The starting design is an antibody Fv modelled against a DNA repair protein, the methylated-DNA--[protein]-cysteine S-methyltransferase of Prevotellaceae. All structures and effects on binding described here are computed, not measured.

Target sequence: MMRQIVYGFSDSPFGHIIVARTWEGICDLQFLDYNRLETIHQLAKRWGVYTPTTQNDTMAQTVERVIFEGYDHPLKLDIKGTDFQLRVWNEVQKVPFGHTATYLDIAKGIGEPKAVRAVATAIAQNPIAMLIPCHRIIHSDGTTGEYHWGKELKQQLIDWEKDSLLNAQK

Starting design: VH: EVQLVESGGGLVQPGGSLRLSCAASGFDILLGSIHWVRQAPGKGLEWVGAIRILFGRTNYADSVKGRFTISADTSKNTAYLQMNSLRAEDTAVYYCARLHPLYILYLRQYWGQGTLVTVSS VL: DIQMTQSPSSLSASVGDRVTITCRASQVIDDDLAWYQQKPGKAPKLLIYAASSLQSGVPSRFSGSGSGTDFTLTISSLQPEDFATYYCQQDFEPPLTFGQGTKVEIK

Predicted structure:
């Protein structure tokens, strides 16, 4: 049967976002830059240019509130990828809010300690920002590393999560 | 491994107060939410409220709003339900539950075995 | 507040029967609907989340369907351990609300 994409836009503390879902769950979450039309074009290629879409910004705003504002609503993901990508992304999801892990930690976690470069490539291909928390994955020397949506944003997200955790423990 | 244990139930007179505890082990209550659900004898389930400790966010059912307060002590990994101005209709078994981790994806739920609160004169 | 109405409130069935329980929300809740099983003296146990997703460790004879306002829990072939009370619950917005329950009894 024909698959349908529902997508929408929301403001967030770290910029504008687009969120997309299928009937199975959230399939895409991207931080937007000033060139929103080019970003939408790239997302259409990923979703398939002939895939029916419907816009629903309330859906995206709800997801934003869960991620950044503490709304207590579970989110279901619809993650597509190669078997290797799925193993990597599942391992990344185990890194808790306010904590970091290294690319080597992820490689070890999937049972492939020699595959650090391939792990980094899979992490860079993350389709769902925040909910697959690749911003929490850093180099062994403590340097932040690359992020699909920018190094500066990655550091801001890491800092925000650490600050949130420290403030809650008071 | 993961366990929730309620305590603090008992007999209390109308207008009285009682504090229930929900002690968690095997997970950090900071990284999820704790819900309180009650069930009056022979009746169905009623959601009472929840706390998401990381963001300091609480929500309550209208039937208890203003009388009940949910809080937590992260150093003890314990959530609390403070019940004030108790009424006969608050008589129930009170469960605490962890419905999901922070945001998503850990779909396994954990429930305590419940603690009985009886409000009667 | 979102009201959840279950039907029937009770039913009698035999081992091997197909059992269907319905739940109606007072407003659209998309697929934010869970089904729980509860046996006497025990805490509720999650069976179905997101209207149709089977929780880990739950037998495949349980299935859920529906979206929007009308939802169904189906037990394809009732087993002795399935005699219990079943609740739907919306997780769309606080306050979270349960249906009144459906007691499934042995005939």
């Amino acid at each position: 049967m024909m698959r349908q994409i529902v997508y929408g836009f929301s403001d967030s503390p770290f910029g504008h976002i687009i969120v997309a879902r299928t009937w199975e769950g959230i399939c895409d979450l991207q931080f937007l830059d000033y060139n929103r039309l080019e970003t939408i074009h790239q997302l259409a290629k990923r979703w398939g240019v002939y895939t029916p879409t419907t816009q629903n910004d309330t859906m995206a705003q709800t997801v934003e509130r869960v991620i950044f504002e503490g709304y207590d609503h579970p989110l279901k993901l619809d993650i597509k990828g190669t078997d290797f990508q799925l193993r990597v992304w599942n391992e990344v999801q185990k890194v808790p809010f306010g904590h970091t892990a290294t690319y080597l930690d992820i490689a070890k976690g999937i049972g492939e300690p020699k595959a650090v470069r391939a792990v980094a490539t899979a992490i860079a291909q993350n389709p769902i920002a925040m909910l697959i928390p690749c911003h929490r994955i850093i180099h062994s020397d403590g340097t932040t590393g690359e992020y699909h949506w920018g190094k500066e944003l990655k550091q801001q997200l890491i800092d925000w999560e650490k600050d949130s955790l420290l403030n809650a423990q008071k | 491994e993961v366990q929730l244990v309620e305590s603090g139930g008992g007999l209390v007179q109308p207008g009285g107060s009682l504090r229930l505890s929900c002690a968690a082990s095997g997970f950090d209550i900071l990284l999820g939410s704790i819900h309180w659900v009650r069930q009056a004898p022979g009746k169905g389930l009623e959601w009472v409220g929840a706390i998401r400790i990381l963001f300091g966010r609480t929500n309550y059912a209208d039937s208890v709003k203003g009388r009940f307060t949910i809080s937590a002590d992260t150093s003890k990994n314990t959530a609390y339900l403070q019940m004030n101005s108790l009424r006969a209709e608050d008589t129930a078994v009170y469960y605490c539950a962890r419905l999901h981790p922070l945001y998503i994806l850990y779909l396994r739920q954990y429930w305590g075995q419940g603690t009985l609160v009886t409000v009667s004169s | 507040d979102i009201q959840m109405t279950q039907s029937p409130s009770s039913l009698s069935a035999s081992v091997g029967d197909r059992v269907t329980i319905t739940c109606r929300a007072s407003q659209v809740i998309d697929d934010d609907l869970a089904w729980y099983q509860q046996k006497p003296g025990k805490a509720p146990k999650l069976l179905i989340y997101a209207a149709s997703s089977l929780q880990s460790g739950v037998p495949s004879r349980f299935s859920g369907s529906g979206s929007g306002t009308d939802f169904t829990l189906t037990i394809s072939s009732l087993q002795p351990e399935d005699f219990a009370t079943y609740y739907c619950q919306q997780d769309f917005e606080p306050p979270l609300t349960f249906g009144q329950g459906t007691k499934v009894e042995i005939k």

Binder residues carry H: for the heavy chain or L: for the light chain, and target residues have no prefix. Numbering runs sequentially along each chain and follows no antibody scheme.

The Fv sits over the target loop from Gly70 to Leu75. Asp72 in that loop takes hydrogen bonds from H:Ser33, H:His35 and H:His100 and forms a salt bridge with H:Arg52. Nearby, CDR-H2 lies against Phe97, Trp160 and Leu165, while CDR-H3 reaches Leu75, Leu77 and Leu131. The light chain meets His73, Pro74 and Lys76. Each trial alters the incumbent, the best design so far.

## Trial 1

Grafting H:Arg57→Ile and H:His100→Phe onto the incumbent loosens its predicted grip. The arginine donates a hydrogen bond to the Glu69 backbone and the histidine bonds to Asp72, which neither replacement side chain can do. These losses may be the cause, but the variant has no reliable pose to inspect. Both changes are dropped.

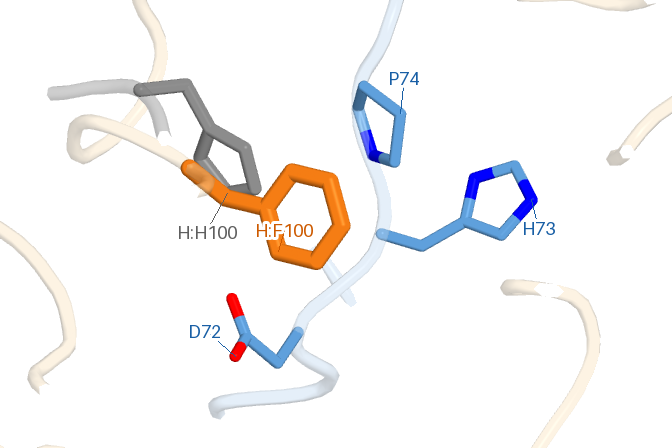
H:His100→Phe beside Asp72, His73 and Pro74, with the old side chain gray, the new one orange and target residues blue. Here and below, any dashes link polar atoms that lie close in one sampled model; the text follows the consensus of the predictions, so the two can differ.

## Trial 2

The variant with H:Phe55→Tyr, L:Ser53→Thr and L:Phe92→Leu seems, by prediction, to bind far less strongly than the incumbent. Beforehand, H:Phe55 rests against Glu69, Gly70 and Trp160, L:Ser53 bonds to Lys76, and L:Phe92 grazes His73. The variant cannot be placed with confidence and is set aside, with no single change to blame.

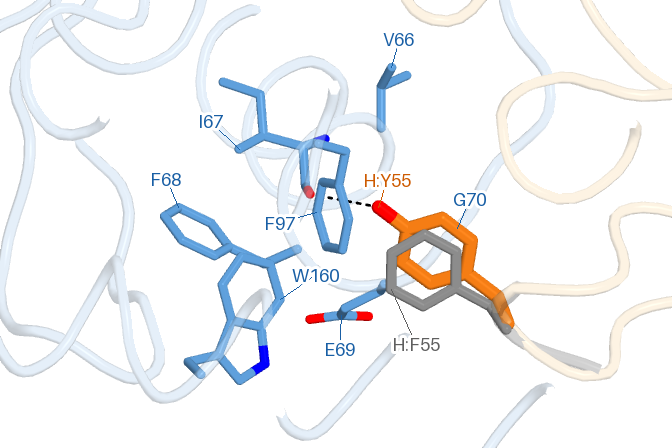
H:Phe55→Tyr near Glu69, Gly70, Phe97 and Trp160.

## Trial 3

For H:Leu30→Pro, H:Leu54→Tyr and H:Tyr103→Phe, the computed verdict is strongly destabilizing, so the incumbent stands. Both leucines lean on the helix bearing Leu165, and H:Tyr103 bonds to the Ile67 backbone. Proline constrains a loop, tyrosine adds bulk and phenylalanine lacks a hydroxyl. Any of these could matter, and no dependable pose distinguishes them.

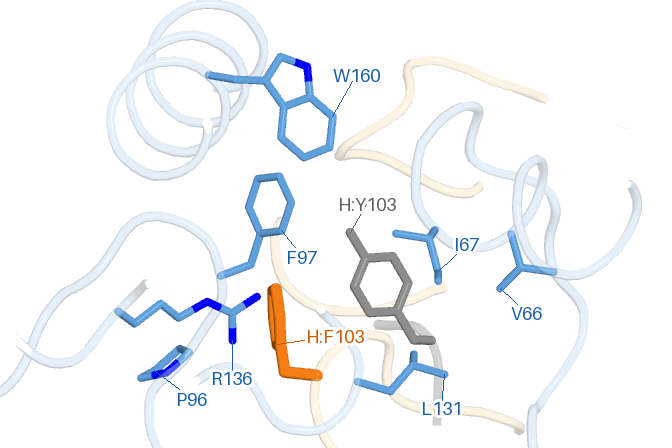
H:Tyr103→Phe laid onto the earlier design's pose, near Val66, Ile67, Phe97 and Leu131.

## Trial 4

The predicted outcome of H:Leu30→Ile, H:Leu31→Tyr and L:Phe92→Leu is a more stable complex. Where H:Leu31 only brushes Pro96, Phe97 and Leu165, tyrosine packs against them and hydrogen-bonds to His99 and the Phe97 backbone. H:Ile30 keeps the same helix contacts, and L:Leu92 remains peripheral. A ring with a polar tip plausibly suits this mixed surface, though its contribution is not isolated. All three changes are carried forward.

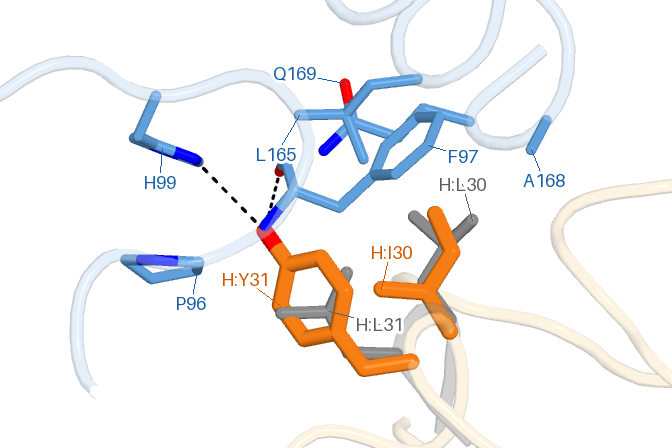
H:Leu30→Ile and H:Leu31→Tyr beside Pro96, Phe97, His99 and Leu165.

## Trial 5

After H:Phe55→Tyr alone, the predicted affinity is far lower, and phenylalanine stays. Its ring lies among Glu69, Gly70, Phe97 and Trp160. An added hydroxyl may crowd this niche or be buried without a partner, although no trustworthy pose confirms either. This change could be enough to explain trial 2.

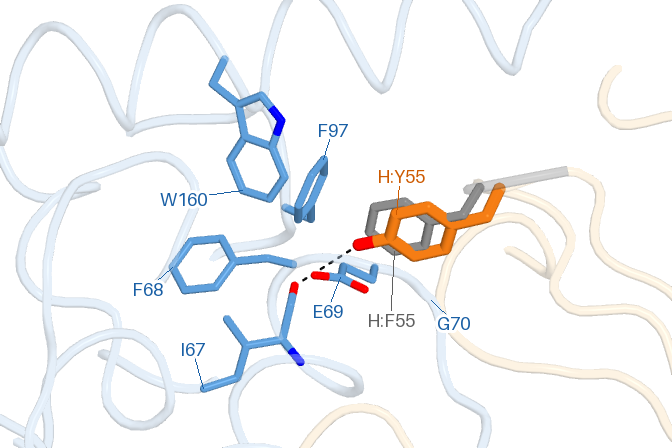
H:Phe55→Tyr among Phe68, Glu69, Gly70, Phe97 and Trp160.

## Trial 6

Carrying H:Ser33→Gly and H:His100→Phe, the binder is expected to attach less firmly. Both positions lose their hydrogen bonds to Asp72, and H:Ile104 leaves Leu75. The new ring covers Asp72, His73 and Pro74, and L:Asp31 gains a salt bridge to Arg21, but these apparently fail to compensate for taking donors from a carboxylate. Neither change is kept.

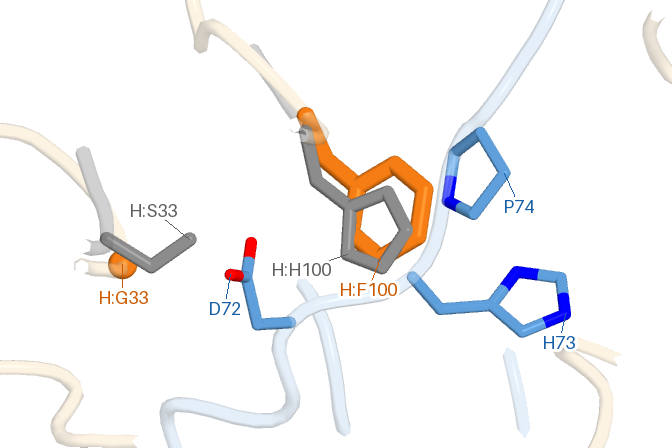
H:Ser33→Gly and H:His100→Phe around Asp72, His73 and Pro74.

## Trial 7

Grafting H:Ser33→Arg and H:Arg52→Asn onto the incumbent leaves its modelled grip about the same. H:Arg33 replaces serine's hydrogen bond to Asp72 with a salt bridge, while H:Asn52 bonds to the Gly70 backbone in place of arginine's packing. H:His100 loses its hold on Asp72, so gains and losses may cancel. The incumbent remains.

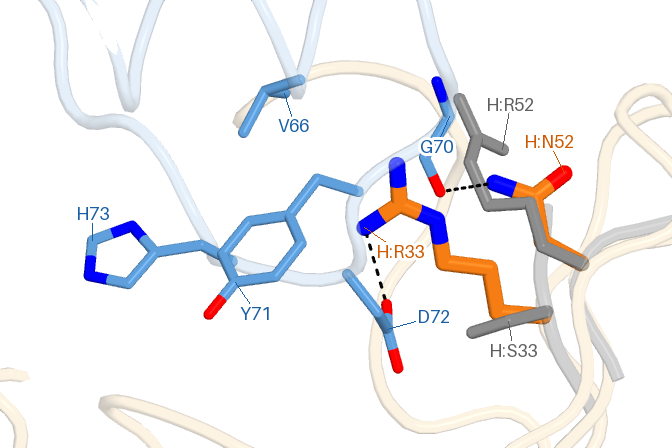
H:Ser33→Arg and H:Arg52→Asn beside Gly70, Tyr71 and Asp72.

## Trial 8

The H:Arg52→His variant seems, in the computation, to bind about as strongly as the incumbent. Histidine keeps the contact with Gly70 but not with Asp72, while H:Phe55 picks up Phe68 and H:Ile104 loses Leu75. Arginine appears dispensable in this setting, but the change offers no advantage and is not adopted.

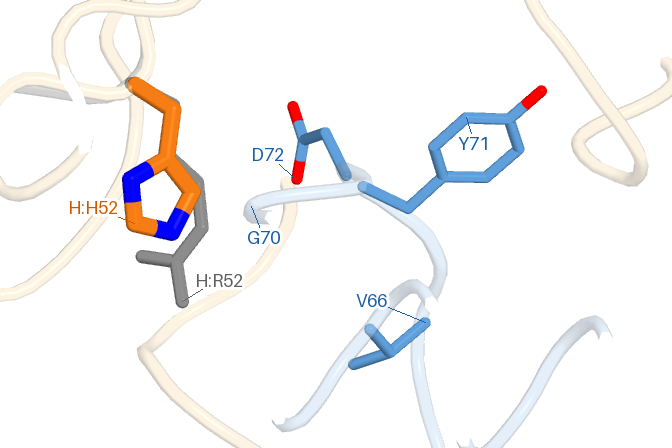
H:Arg52→His near Gly70, Tyr71 and Asp72.

## Trial 9

For L:Asp32→Ser, the computed verdict is stabilizing, and serine joins the incumbent. Aspartate hydrogen-bonds to His73, which serine hardly reaches, and H:Ile104 slips off Leu75. The contacts do not explain the gain. One possibility is that a small neutral residue costs less to shield from water than a charged one.

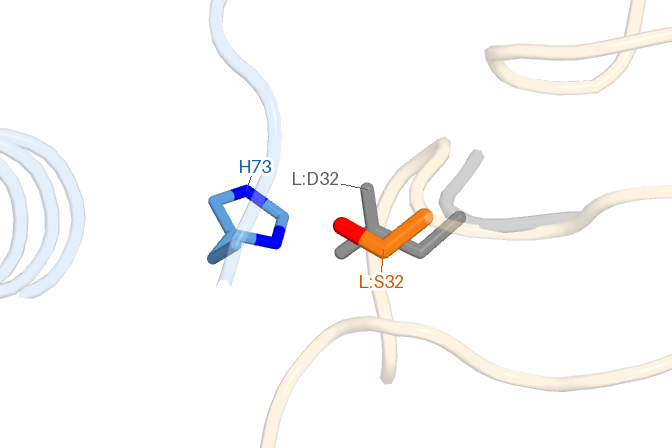
L:Asp32→Ser next to His73.

## Trial 10

The predicted outcome of H:Ile104→Val and L:Ser32→Asp is a less stable complex. The shorter valine gives up isoleucine's packing against Leu77 and only skims Leu75, whose backbone also loses a hydrogen bond to that of H:Tyr103. The restored aspartate does not recover its bond to His73. Because it reverses the previous gain, valine cannot be blamed alone. Both changes are discarded.

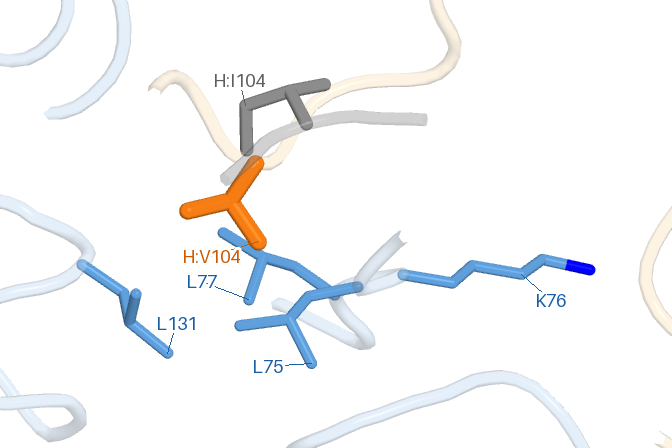
H:Ile104→Val near Leu75, Lys76, Leu77 and Leu131.

## Trial 11

After L:Pro94→Glu, the predicted affinity is higher, and the change is kept. Proline scarcely meets Tyr71, whereas the longer glutamate lies against it. H:Arg52 also gains contact with Tyr71 and the Gly70 backbone, and H:His35 packs against Asp72, although H:Arg57 and H:His100 lose hydrogen bonds and H:Ile30 leaves Leu165. Glutamate forms no salt bridge, so the benefit may come from reach or backbone freedom more than charge.

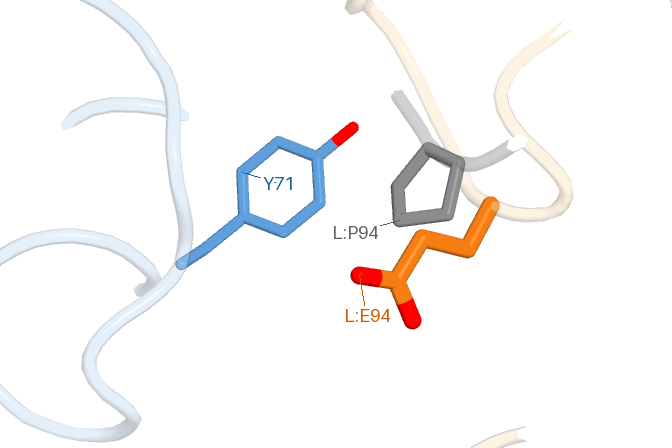
L:Pro94→Glu beside Tyr71.

## Trial 12

Carrying H:His100→Phe, H:Leu107→Ser and L:Glu93→Asp, the binder is expected to attach about as firmly as before. Phenylalanine reaches Pro74 but lacks the backbone hydrogen bond to Asp72, while serine surrenders leucine's contact with Pro74. L:Asp93 trades a backbone bond to Tyr71 for a salt bridge with Arg65, and H:Tyr103 engages Ile67. The exchanges seem to balance, and none is retained.

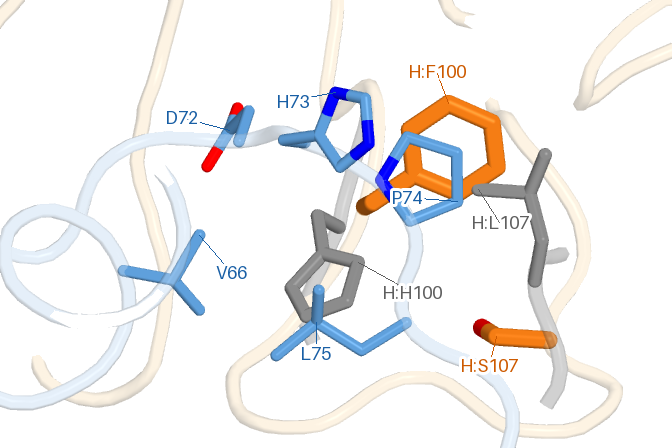
H:His100→Phe and H:Leu107→Ser around Asp72, His73 and Pro74.

## Trial 13

Grafting H:His100→Trp and L:Ser52→Leu onto the incumbent improves its predicted grip, and both go forward. Tryptophan preserves the backbone hydrogen bond and packing at Asp72 while spreading its larger ring over His73 and Pro74. Neither L:Ser52 nor L:Leu52 makes lasting contact with the target. Tryptophan is therefore the likelier contributor, though it is not tested alone.

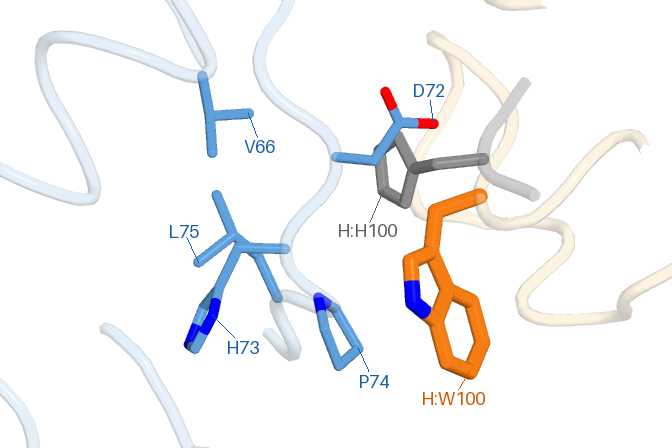
H:His100→Trp beside Asp72, His73, Pro74 and Leu75.

## Trial 14

The L:Ser32→Leu variant seems, by prediction, to bind far less strongly than the incumbent. Serine only grazes His73, yet with leucine no convincing pose emerges. Read alongside the aspartate result, this suggests a position with little room, where light contact does not mean free space. Serine stays.

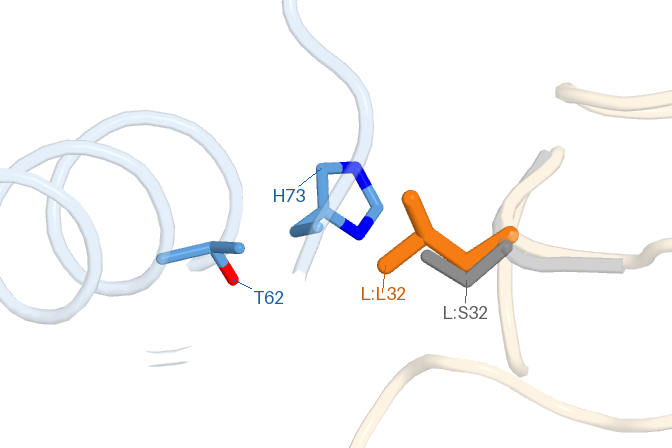
L:Ser32→Leu laid onto the earlier design's pose, near Thr62 and His73.

## Trial 15

For H:Phe55→Arg and H:Ile104→Trp, the computed verdict is destabilizing. Arginine keeps phenylalanine's neighbours and adds hydrogen bonds to the Ile67 and Phe68 backbones, while tryptophan holds Leu77 and exchanges Leu75 for Leu131. Elsewhere, H:Tyr31 loses its bond to Phe97, H:Arg52 its salt bridge to Asp72, and H:Ile53 its contact with Ala168. The local gains may come at the expense of the wider fit, and both changes are dropped.

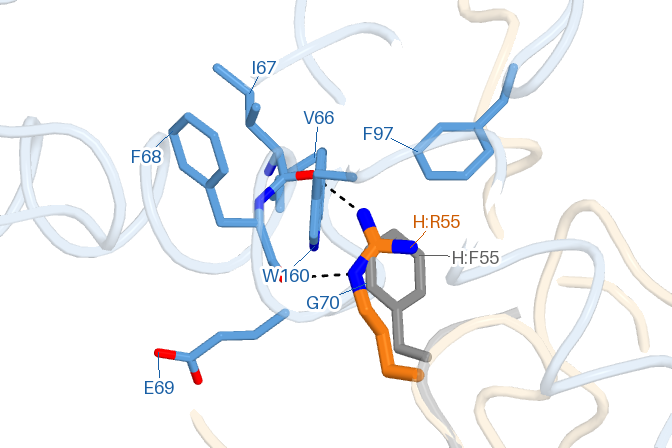
H:Phe55→Arg among Ile67, Phe68, Phe97 and Trp160.

## Trial 16

The predicted outcome of H:Tyr103→Ile and L:Tyr49→Leu is a much less stable complex. Isoleucine meets Leu131 where tyrosine lies against Pro96, and the framework leucine keeps Pro74 but loses Lys76. Despite some new contacts elsewhere, H:Trp100 loses its backbone bond to Asp72. One or both rings may help seat the binder, and both tyrosines stay.

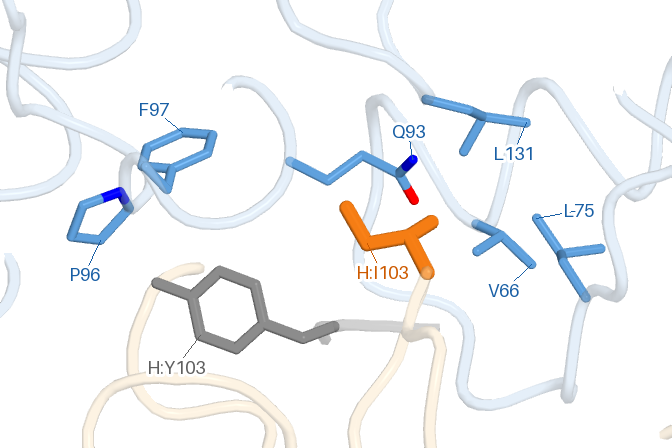
H:Tyr103→Ile near Pro96, Phe97 and Leu131.

## Trial 17

After H:Arg57→Thr and L:Asp30→Leu, the predicted affinity is lower. Threonine forfeits arginine's salt bridge with Glu69 and finds no steady partner, while leucine swaps a hydrogen bond to Asn56 for packing against Thr58. H:Tyr31 gains a bond to His99, but H:Phe55 loses Phe97 and H:Ile53 loses Ala168. The lost polar pairings plausibly matter, and neither change is kept.

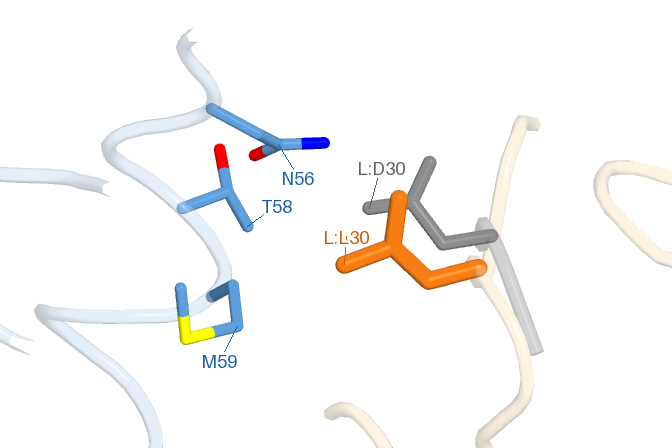
L:Asp30→Leu beside Asn56, Thr58 and Met59.

## The resulting design

The best design is the one from trial 13, predicted to bind far better than the start. It carries H:Leu30→Ile, H:Leu31→Tyr, H:His100→Trp, L:Asp32→Ser, L:Ser52→Leu, L:Phe92→Leu and L:Pro94→Glu.

Final design: VH: EVQLVESGGGLVQPGGSLRLSCAASGFDIIYGSIHWVRQAPGKGLEWVGAIRILFGRTNYADSVKGRFTISADTSKNTAYLQMNSLRAEDTAVYYCARLWPLYILYLRQYWGQGTLVTVSS VL: DIQMTQSPSSLSASVGDRVTITCRASQVIDDSLAWYQQKPGKAPKLLIYAALSLQSGVPSRFSGSGSGTDFTLTISSLQPEDFATYYCQQDLEEPLTFGQGTKVEIK

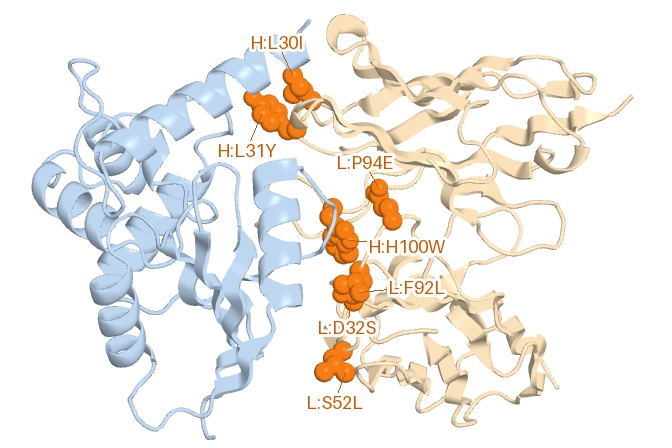
The whole final complex, with the target pale blue, the binder pale orange and side chains that differ from the start as orange spheres.

The predictions favor a binder that gives Asp72 polar partners, here H:Ser33, H:His35 and H:Arg52, although the arginine is replaceable. The surrounding loop is best covered by a broad ring at H:100, a side chain at L:94 long enough to reach Tyr71, and a small neutral residue at L:32 beside His73.

On the hydrophobic surface around Phe97, Trp160 and Leu165, they favor phenylalanine at H:55 and, on evidence from combined changes, tyrosine at H:31 with aliphatic residues at H:30 and H:54. Combined changes likewise support keeping H:Tyr103 and L:Tyr49 as aromatic supports, H:Ile104 against Leu75 and Leu77, and H:Arg57 opposite Glu69.

The clearest things to avoid are a hydroxyl on the H:55 ring and bulk or negative charge at L:32. The predictions also discourage removing the donors at H:33 and H:100 together, or replacing both supporting tyrosines with aliphatic side chains.